Our target is a predicted kinase from Micromonosporaceae, or possibly one domain of it: MTDHPRLPSPQGLAGNTTLDPAATGNTTVPQLVVLIGPAGAGKSTYAAARYQPHQVYSLDQLRAVVADDDCDQDATTDARAILAAILEARLSRRLVTVVDATNAGVADRAWLLALAGRHQVPATAVVFTTPLRVCLARQANRPGPAPGRRWGRAVQAAAVVEQHVRTQAALATLTAEGFTHVTEIDTHADVL

Our starting design is a 63-residue minibinder: MAKYDIDSRRLLFELFFDNPEEFEEFIEELRKRPEDDDEGSEELREFIEQLEEYYRKYREENQ

Computed backbone of the complex, before any changes:
Amino acid sequence: MTDHPRLPSPQGLAGNTTLDPAATGNTTVPQLVVLIGPAGAGKSTYAAARYQPHQVYSLDQLRAVVADDDCDQDATTDARAILAAILEARLSRRLVTVVDATNAGVADRAWLLALAGRHQVPATAVVFTTPLRVCLARQANRPGPAPGRRWGRAVQAAAVVEQHVRTQAALATLTAEGFTHVTEIDTHADVL
Amino acid sequence: MAKYDIDSRRLLFELFFDNPEEFEEFIEELRKRPEDDDEGSEELREFIEQLEEYYRKYREENQ
Repeated sequence: MTDHPRLPSPQGLAGNTTLDPAATGNTTVPQLVVLIGPAGAGKSTYAAARYQPHQVYSLDQLRAVVADDDCDQDATTDARAILAAILEARLSRRLVTVVDATNAGVADRAWLLALAGRHQVPATAVVFTTPLRVCLARQANRPGPAPGRRWGRAVQAAAVVEQHVRTQAALATLTAEGFTHVTEIDTHADVL
Repeated sequence: MAKYDIDSRRLLFELFFDNPEEFEEFIEELRKRPEDDDEGSEELREFIEQLEEYYRKYREENQ
């Protein structure tokens, strides 16, 4: 009888408890998984392929939870407060938890790392190195909300460029910031 | 910090090719994003400078 629900033995479980060498590690080990990358990099698709829906928390989805319109920038403060509460509850239980947001800024990552550290849960960075041109092209084909001004291509493209540049800069500092594992993912070949 | 290739700059230009005013709006939005003492801001300023130079040269050659 080997119905052990924790880490599998080398030959004890069938299935994909650990993906090939590109995997983000053991999905049953307590950890905070921080996705890092620009809009259009493939973060949500990556998370959906590897984690259960109740393990993944998207800042865009939480803005929609608090404000219906997932493009509502005024709801970001409320969405972050809800995210923090979710993380406190899940990490106090030592549950695998994925944060799906750009996380391109040092401050955005620092509070997540501090929260994981308070619960003695290791943090893993999954950095999306998808080329800028691919991120831009993916976002350009996306209908956006239509506020009273041309929200559209100029503002959206500026955000993607900023996020991409900051994501690339983060690669040099992530281990020093406190991530115990850093994995790079390029989704340019993926169908999203 | 990796340097950005010509294809990325070309794609940005093609997004705004028929509307130079929208390209200027994009650049103005991008210029607002670097901050003092912020990681990544110097890299972003460099990206903006290179993009502006690419655009200026393109306009001169096609005027």

The site is mostly helical. One stretch of the target offers L132, R133, L136 and A137, and another runs from R153 to T173, mixing alanines and valines with charged side chains. Residues numbered above 100 are always the target's, and the rest are the binder's.

Every structure and outcome here is a computed estimate, and nothing has been measured. We compare each round with the template, meaning the best design so far.

## Round 1: L11Y and E22A

The binder bearing L11Y and E22A is predicted to perform like the template. On the first helix, tyrosine keeps leucine's contacts with R133 and L136 but loses A137. On the second, alanine gives up the salt bridge to R153 and only grazes A154. We keep neither substitution.

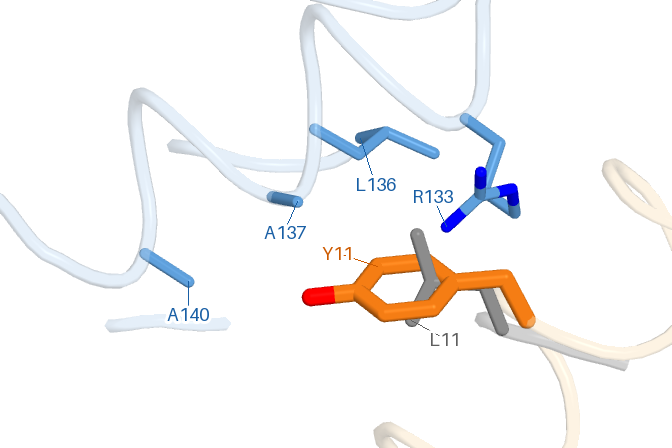
L11Y beside target R133, L136, A137 and A140, with the old side chain gray, the new one orange and target residues blue. The close-ups each come from a single predicted structure, whose polar contacts are dashed; a bond that most other predictions lack is treated as absent in the text.

## Round 2: D7L

If we introduce D7L, binding is expected to stay about the same. This first-helix aspartate only brushes R133, and leucine finds no lasting partner, so there seems to be little to lose. D7 stays.

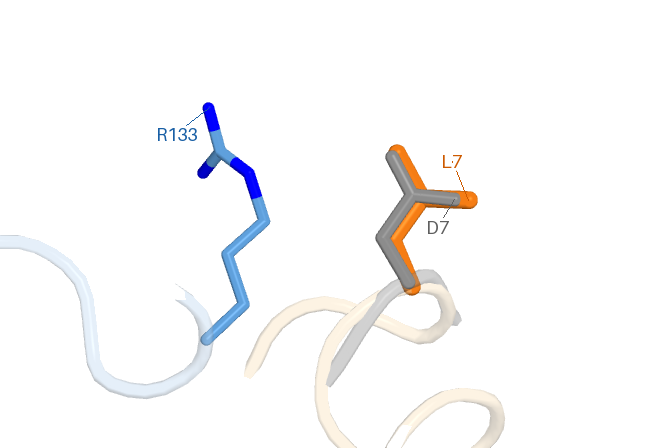
D7L near target R133.

## Round 3: F26Y

The complex with F26Y is predicted to be far looser than the template's. F26, on the second helix, lies against A154, A157, A158 and V161. With tyrosine, the binder cannot be placed reliably, so we have no new contacts to read. Plausibly, this nonpolar patch offers the added hydroxyl neither room nor a partner. We keep F26.

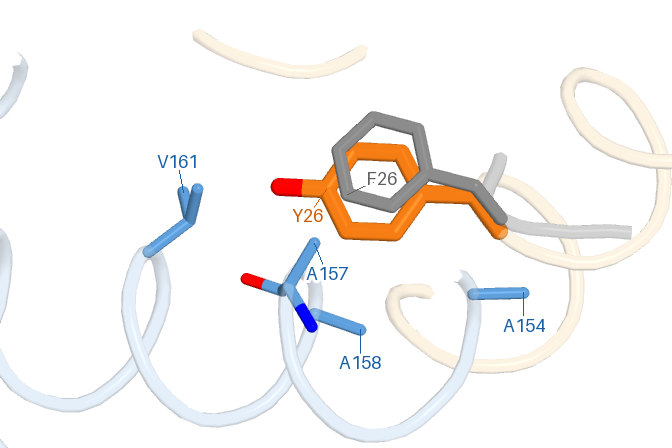
F26Y laid onto the earlier design's pose, with target A154, A157, A158 and V161.

## Round 4: L12I and E39L

With L12I and E39L, modelled engagement with the target remains steady. L12, on the first helix, rests on L136 and V161, whereas isoleucine holds no consistent contact. On the third helix, E39 skims A169 and T173, while leucine settles against A169. The loss and gain may cancel, or both may be minor. The template stands.

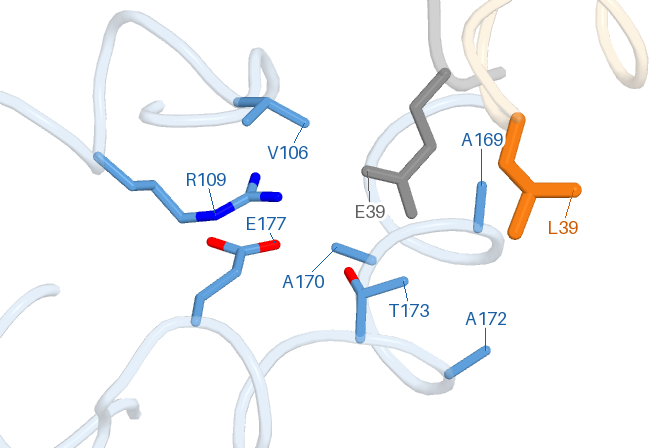
E39L amid target residues including A169 and T173.

## Round 5: E25D

For E25D, the predicted effect on binding is neutral. The second-helix glutamate leans on A154, and the shorter aspartate instead forms a salt bridge with R150. That may simply be an even trade, and we leave it behind.

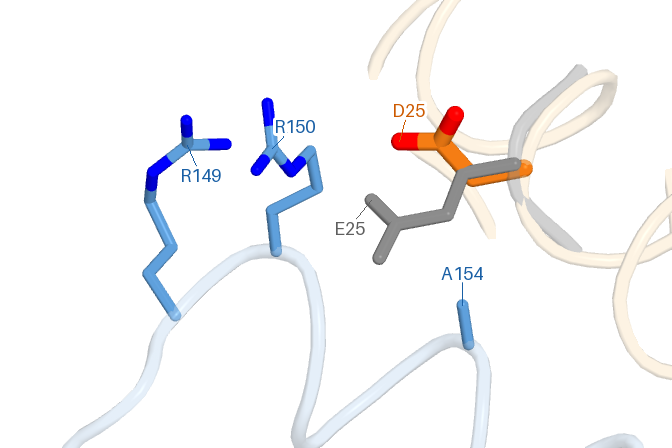
E25D with target R149, R150 and A154.

## Round 6: F16M

The binder bearing F16M is expected to match the template. The first-helix ring touches R153, A154 and A157, while methionine retains only A154. Apparently this ring's wider reach adds little. F16 stays.

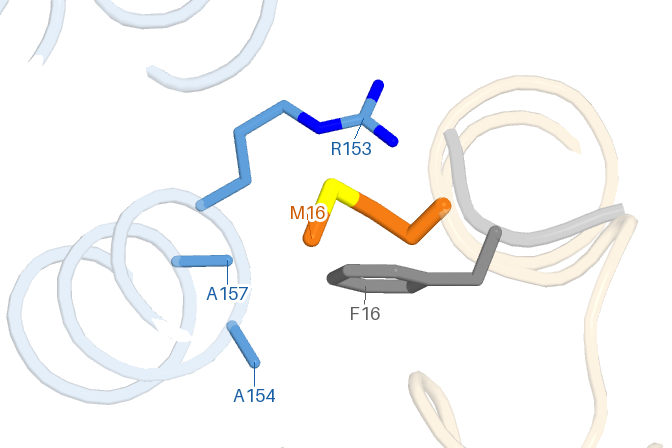
F16M with target R153, A154 and A157.

## Round 7: L15M

Introduce L15M, and predicted binding hardly moves. Both residues hydrogen-bond to R153 through the backbone of the first helix, an interaction that need not depend on the side chain. We retain leucine.

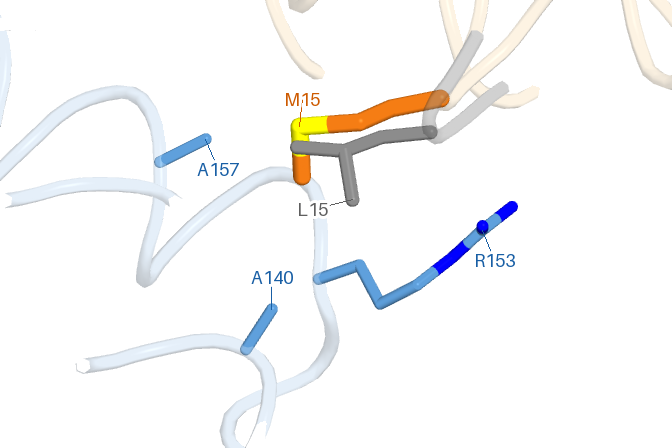
L15M with target A140, R153 and A157.

## Round 8: D7E

The complex with D7E is likely no different from the template's in modelled strength. The longer glutamate turns a glancing contact with R133 into a salt bridge. Perhaps water competes for these charges, leaving little net gain. Again, D7 stays.

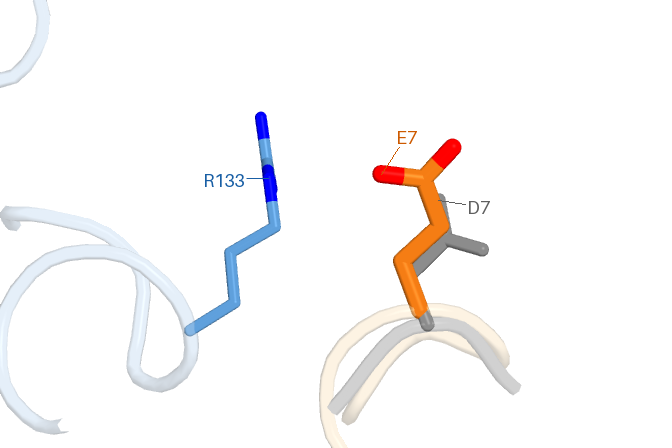
D7E beside target R133.

## Round 9: L44R and F47Y

With L44R and F47Y, predicted engagement fades sharply. On the third helix, L44 lies against E162 and V165, and F47 against L132 and V161. Arginine makes no stable contact, and tyrosine only grazes V161. The binder shifts, and its Y4 loses L132 and H164, hydrogen bond included. Added polarity probably suits this largely nonpolar surface poorly, though we cannot divide the blame. We discard both.

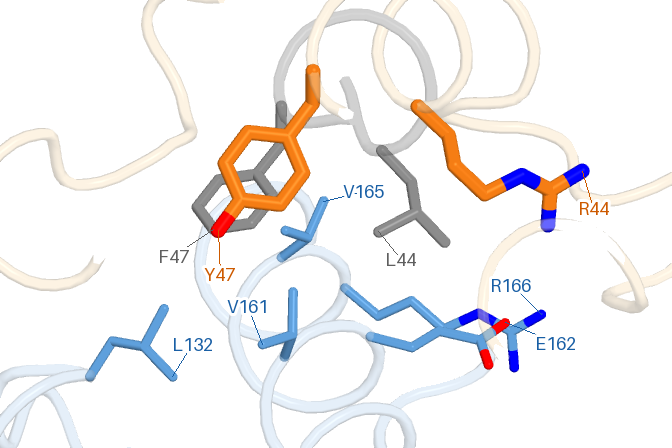
F47Y and L44R with target L132, V161, E162, V165 and R166.

## Round 10: S8D and L11Y

For S8D with L11Y, the predicted effect is favorable. On the first helix, aspartate keeps serine's contact with L132 and adds a salt bridge to R133 and a hydrogen bond to that arginine's backbone. Tyrosine covers R133, L136 and A137, as leucine did, while the binder's F47 loses L132.

Gripping both the side chain and backbone of R133 is an attractive explanation, but S8D is never tested alone, so the credit goes to the pair. Both enter the template.

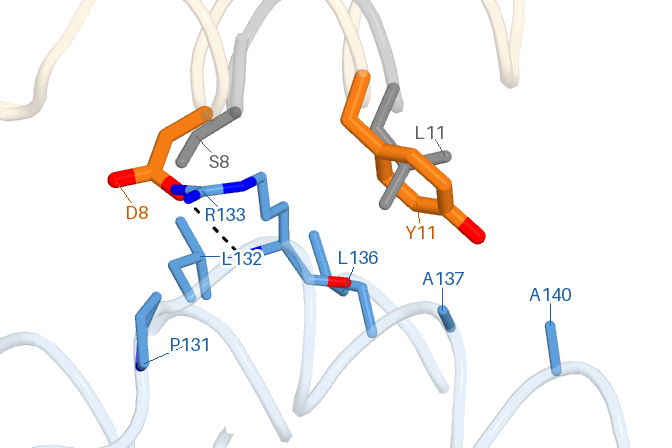
L11Y and S8D with target P131, L132, R133, L136, A137 and A140.

## Round 11: L15M

The binder bearing L15M is predicted to perform like our updated template. Leucine and methionine each rest against R153 and make the backbone hydrogen bond to it. They appear interchangeable in both settings, and we keep leucine.

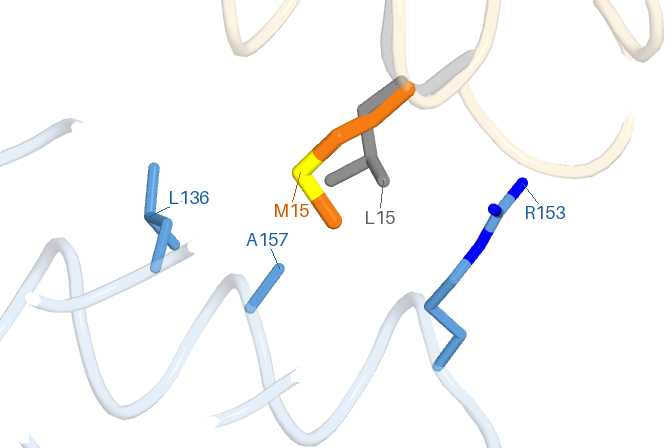
L15M with target L136, R153 and A157.

## Round 12: Y4F and P34K

If we introduce Y4F and P34K, binding is expected to weaken. Y4, in the opening loop, nestles against L132, H164 and V165 and hydrogen-bonds to H164. Phenylalanine has no persistent contact, suggesting that the hydroxyl holds the ring in place. But loop residue 34 changes too, and could contribute, although proline and lysine both merely brush R166. Neither substitution is kept.

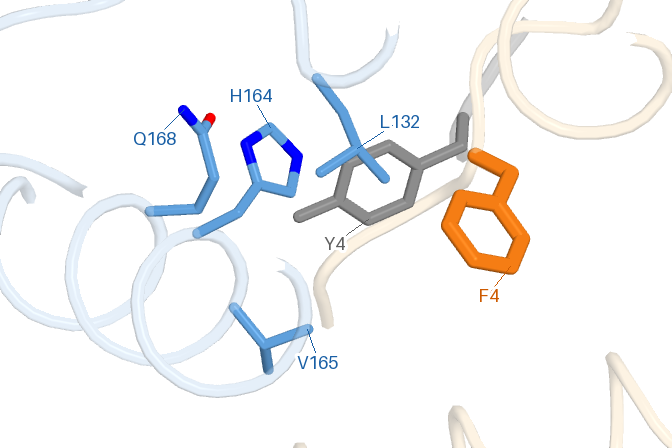
Y4F with target L132, H164, V165 and Q168.

## Round 13: D38N

The complex with D38N is predicted to be looser than the template's. This loop aspartate forms a salt bridge with R166, which the similarly sized but neutral asparagine hardly reaches. Elsewhere, the binder's L12 gains V161 and its E39 gains hydrogen bonds to R166 and T173, evidently without compensating. The charge seems to matter here, so D38 stays.

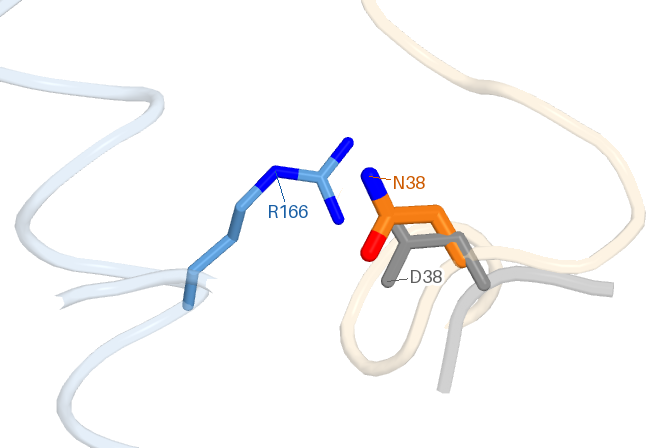
D38N beside target R166.

## Round 14: E22L

With E22L, modelled engagement intensifies. Glutamate lies along R153 and forms a salt bridge with it. Leucine gives up the bridge but covers both R153 and A154, while the binder's F16 and E25 lose A154. Arginine has a hydrocarbon stem, and covering that together with the alanine may be worth more than pairing charges. The alanine tried in round 1, alongside L11Y, was perhaps too small to do so. E22L joins the template.

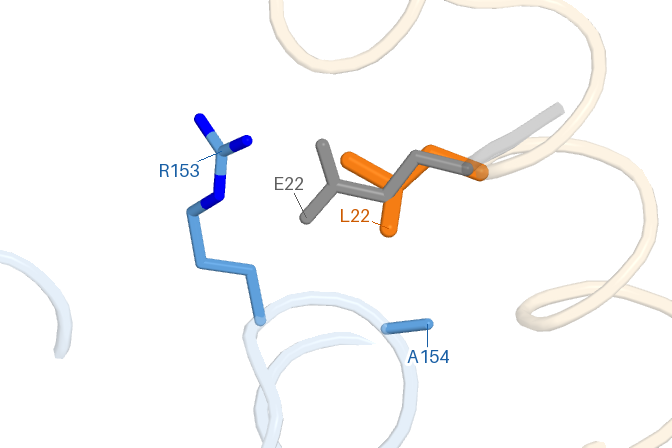
E22L with target R153 and A154.

## Round 15: L44M and F47K

For L44M with F47K, the predicted effect is strongly unfavorable. Methionine preserves leucine's contacts with E162 and V165. Lysine keeps the ring's contact with V165 but loses V161. The binder's F16 regains A154, but its Y4 loses the hydrogen bond to H164, and its R33 the backbone hydrogen bond to R166. A charge against valines is the natural suspect, though neither substitution is isolated. We discard both.

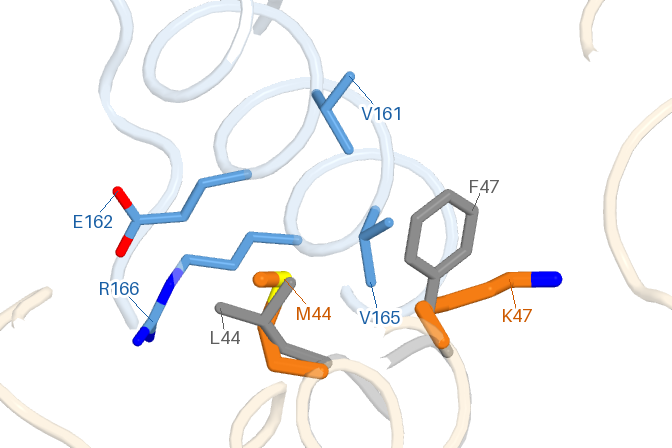
L44M and F47K with target V161, E162, V165 and R166.

## Round 16: P34V

The binder bearing P34V is predicted to underperform the template. Both residues only skim R166, so the contacts do not explain this. Proline may help shape the loop leading to D38, which would also give P34K a possible share in round 12's loss. P34 stays.

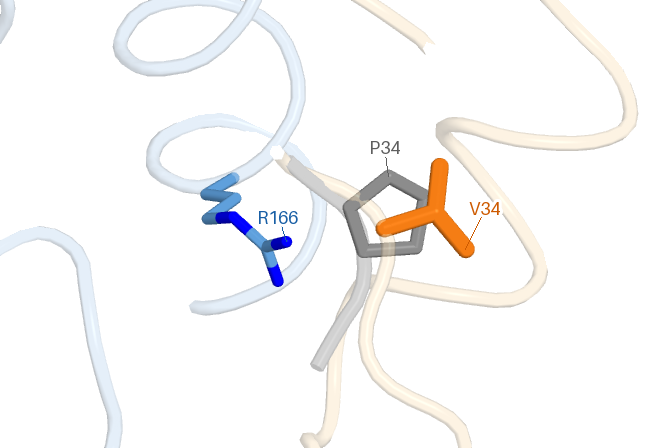
P34V near target R166.

## What the target wants

The best design overall comes from round 14. It carries S8D, L11Y and E22L, has a confidently modelled interface, and is predicted to bind far better than the start.

Here is its sequence: MAKYDIDDRRYLFELFFDNPELFEEFIEELRKRPEDDDEGSEELREFIEQLEEYYRKYREENQ

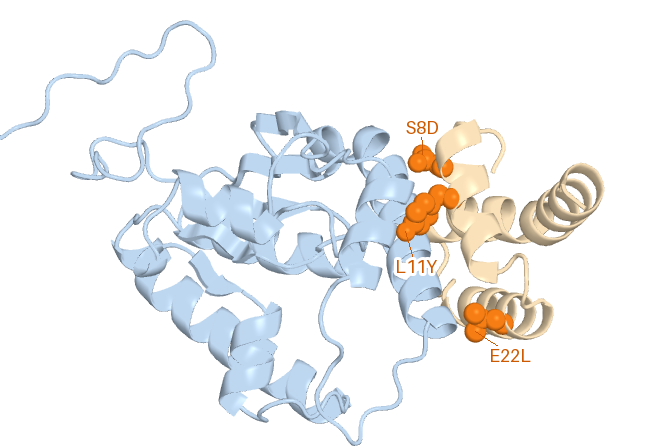
The final complex, with the target pale blue, the binder pale orange and side chains that differ from the start as orange spheres.

The predictions favor a nonpolar center. Keep phenylalanine at binder position 26, against A154, A157, A158 and V161, with the untested L30 beside it. Keep L44 and F47 over the target's V161 to V165 stretch, and use leucine at 22 to cover R153 and A154.

Around that center, they favor well-placed polar groups: D8, together with Y11, at R133; a negative charge at 38 for R166; and probably Y4's hydroxyl for H164. The binder's R33 also pairs with E162, and its S41 with R166, though neither is varied.

They argue against a hydroxyl at 26, paired changes that make 44 and 47 more polar overall, neutralizing D38 and replacing P34. Positions 7, 15, 16 and 25 tolerate the substitutions tried, and the new salt bridges at 7 and 25 bring no predicted gain. On this target, the value of a charge pair appears to depend on where it sits.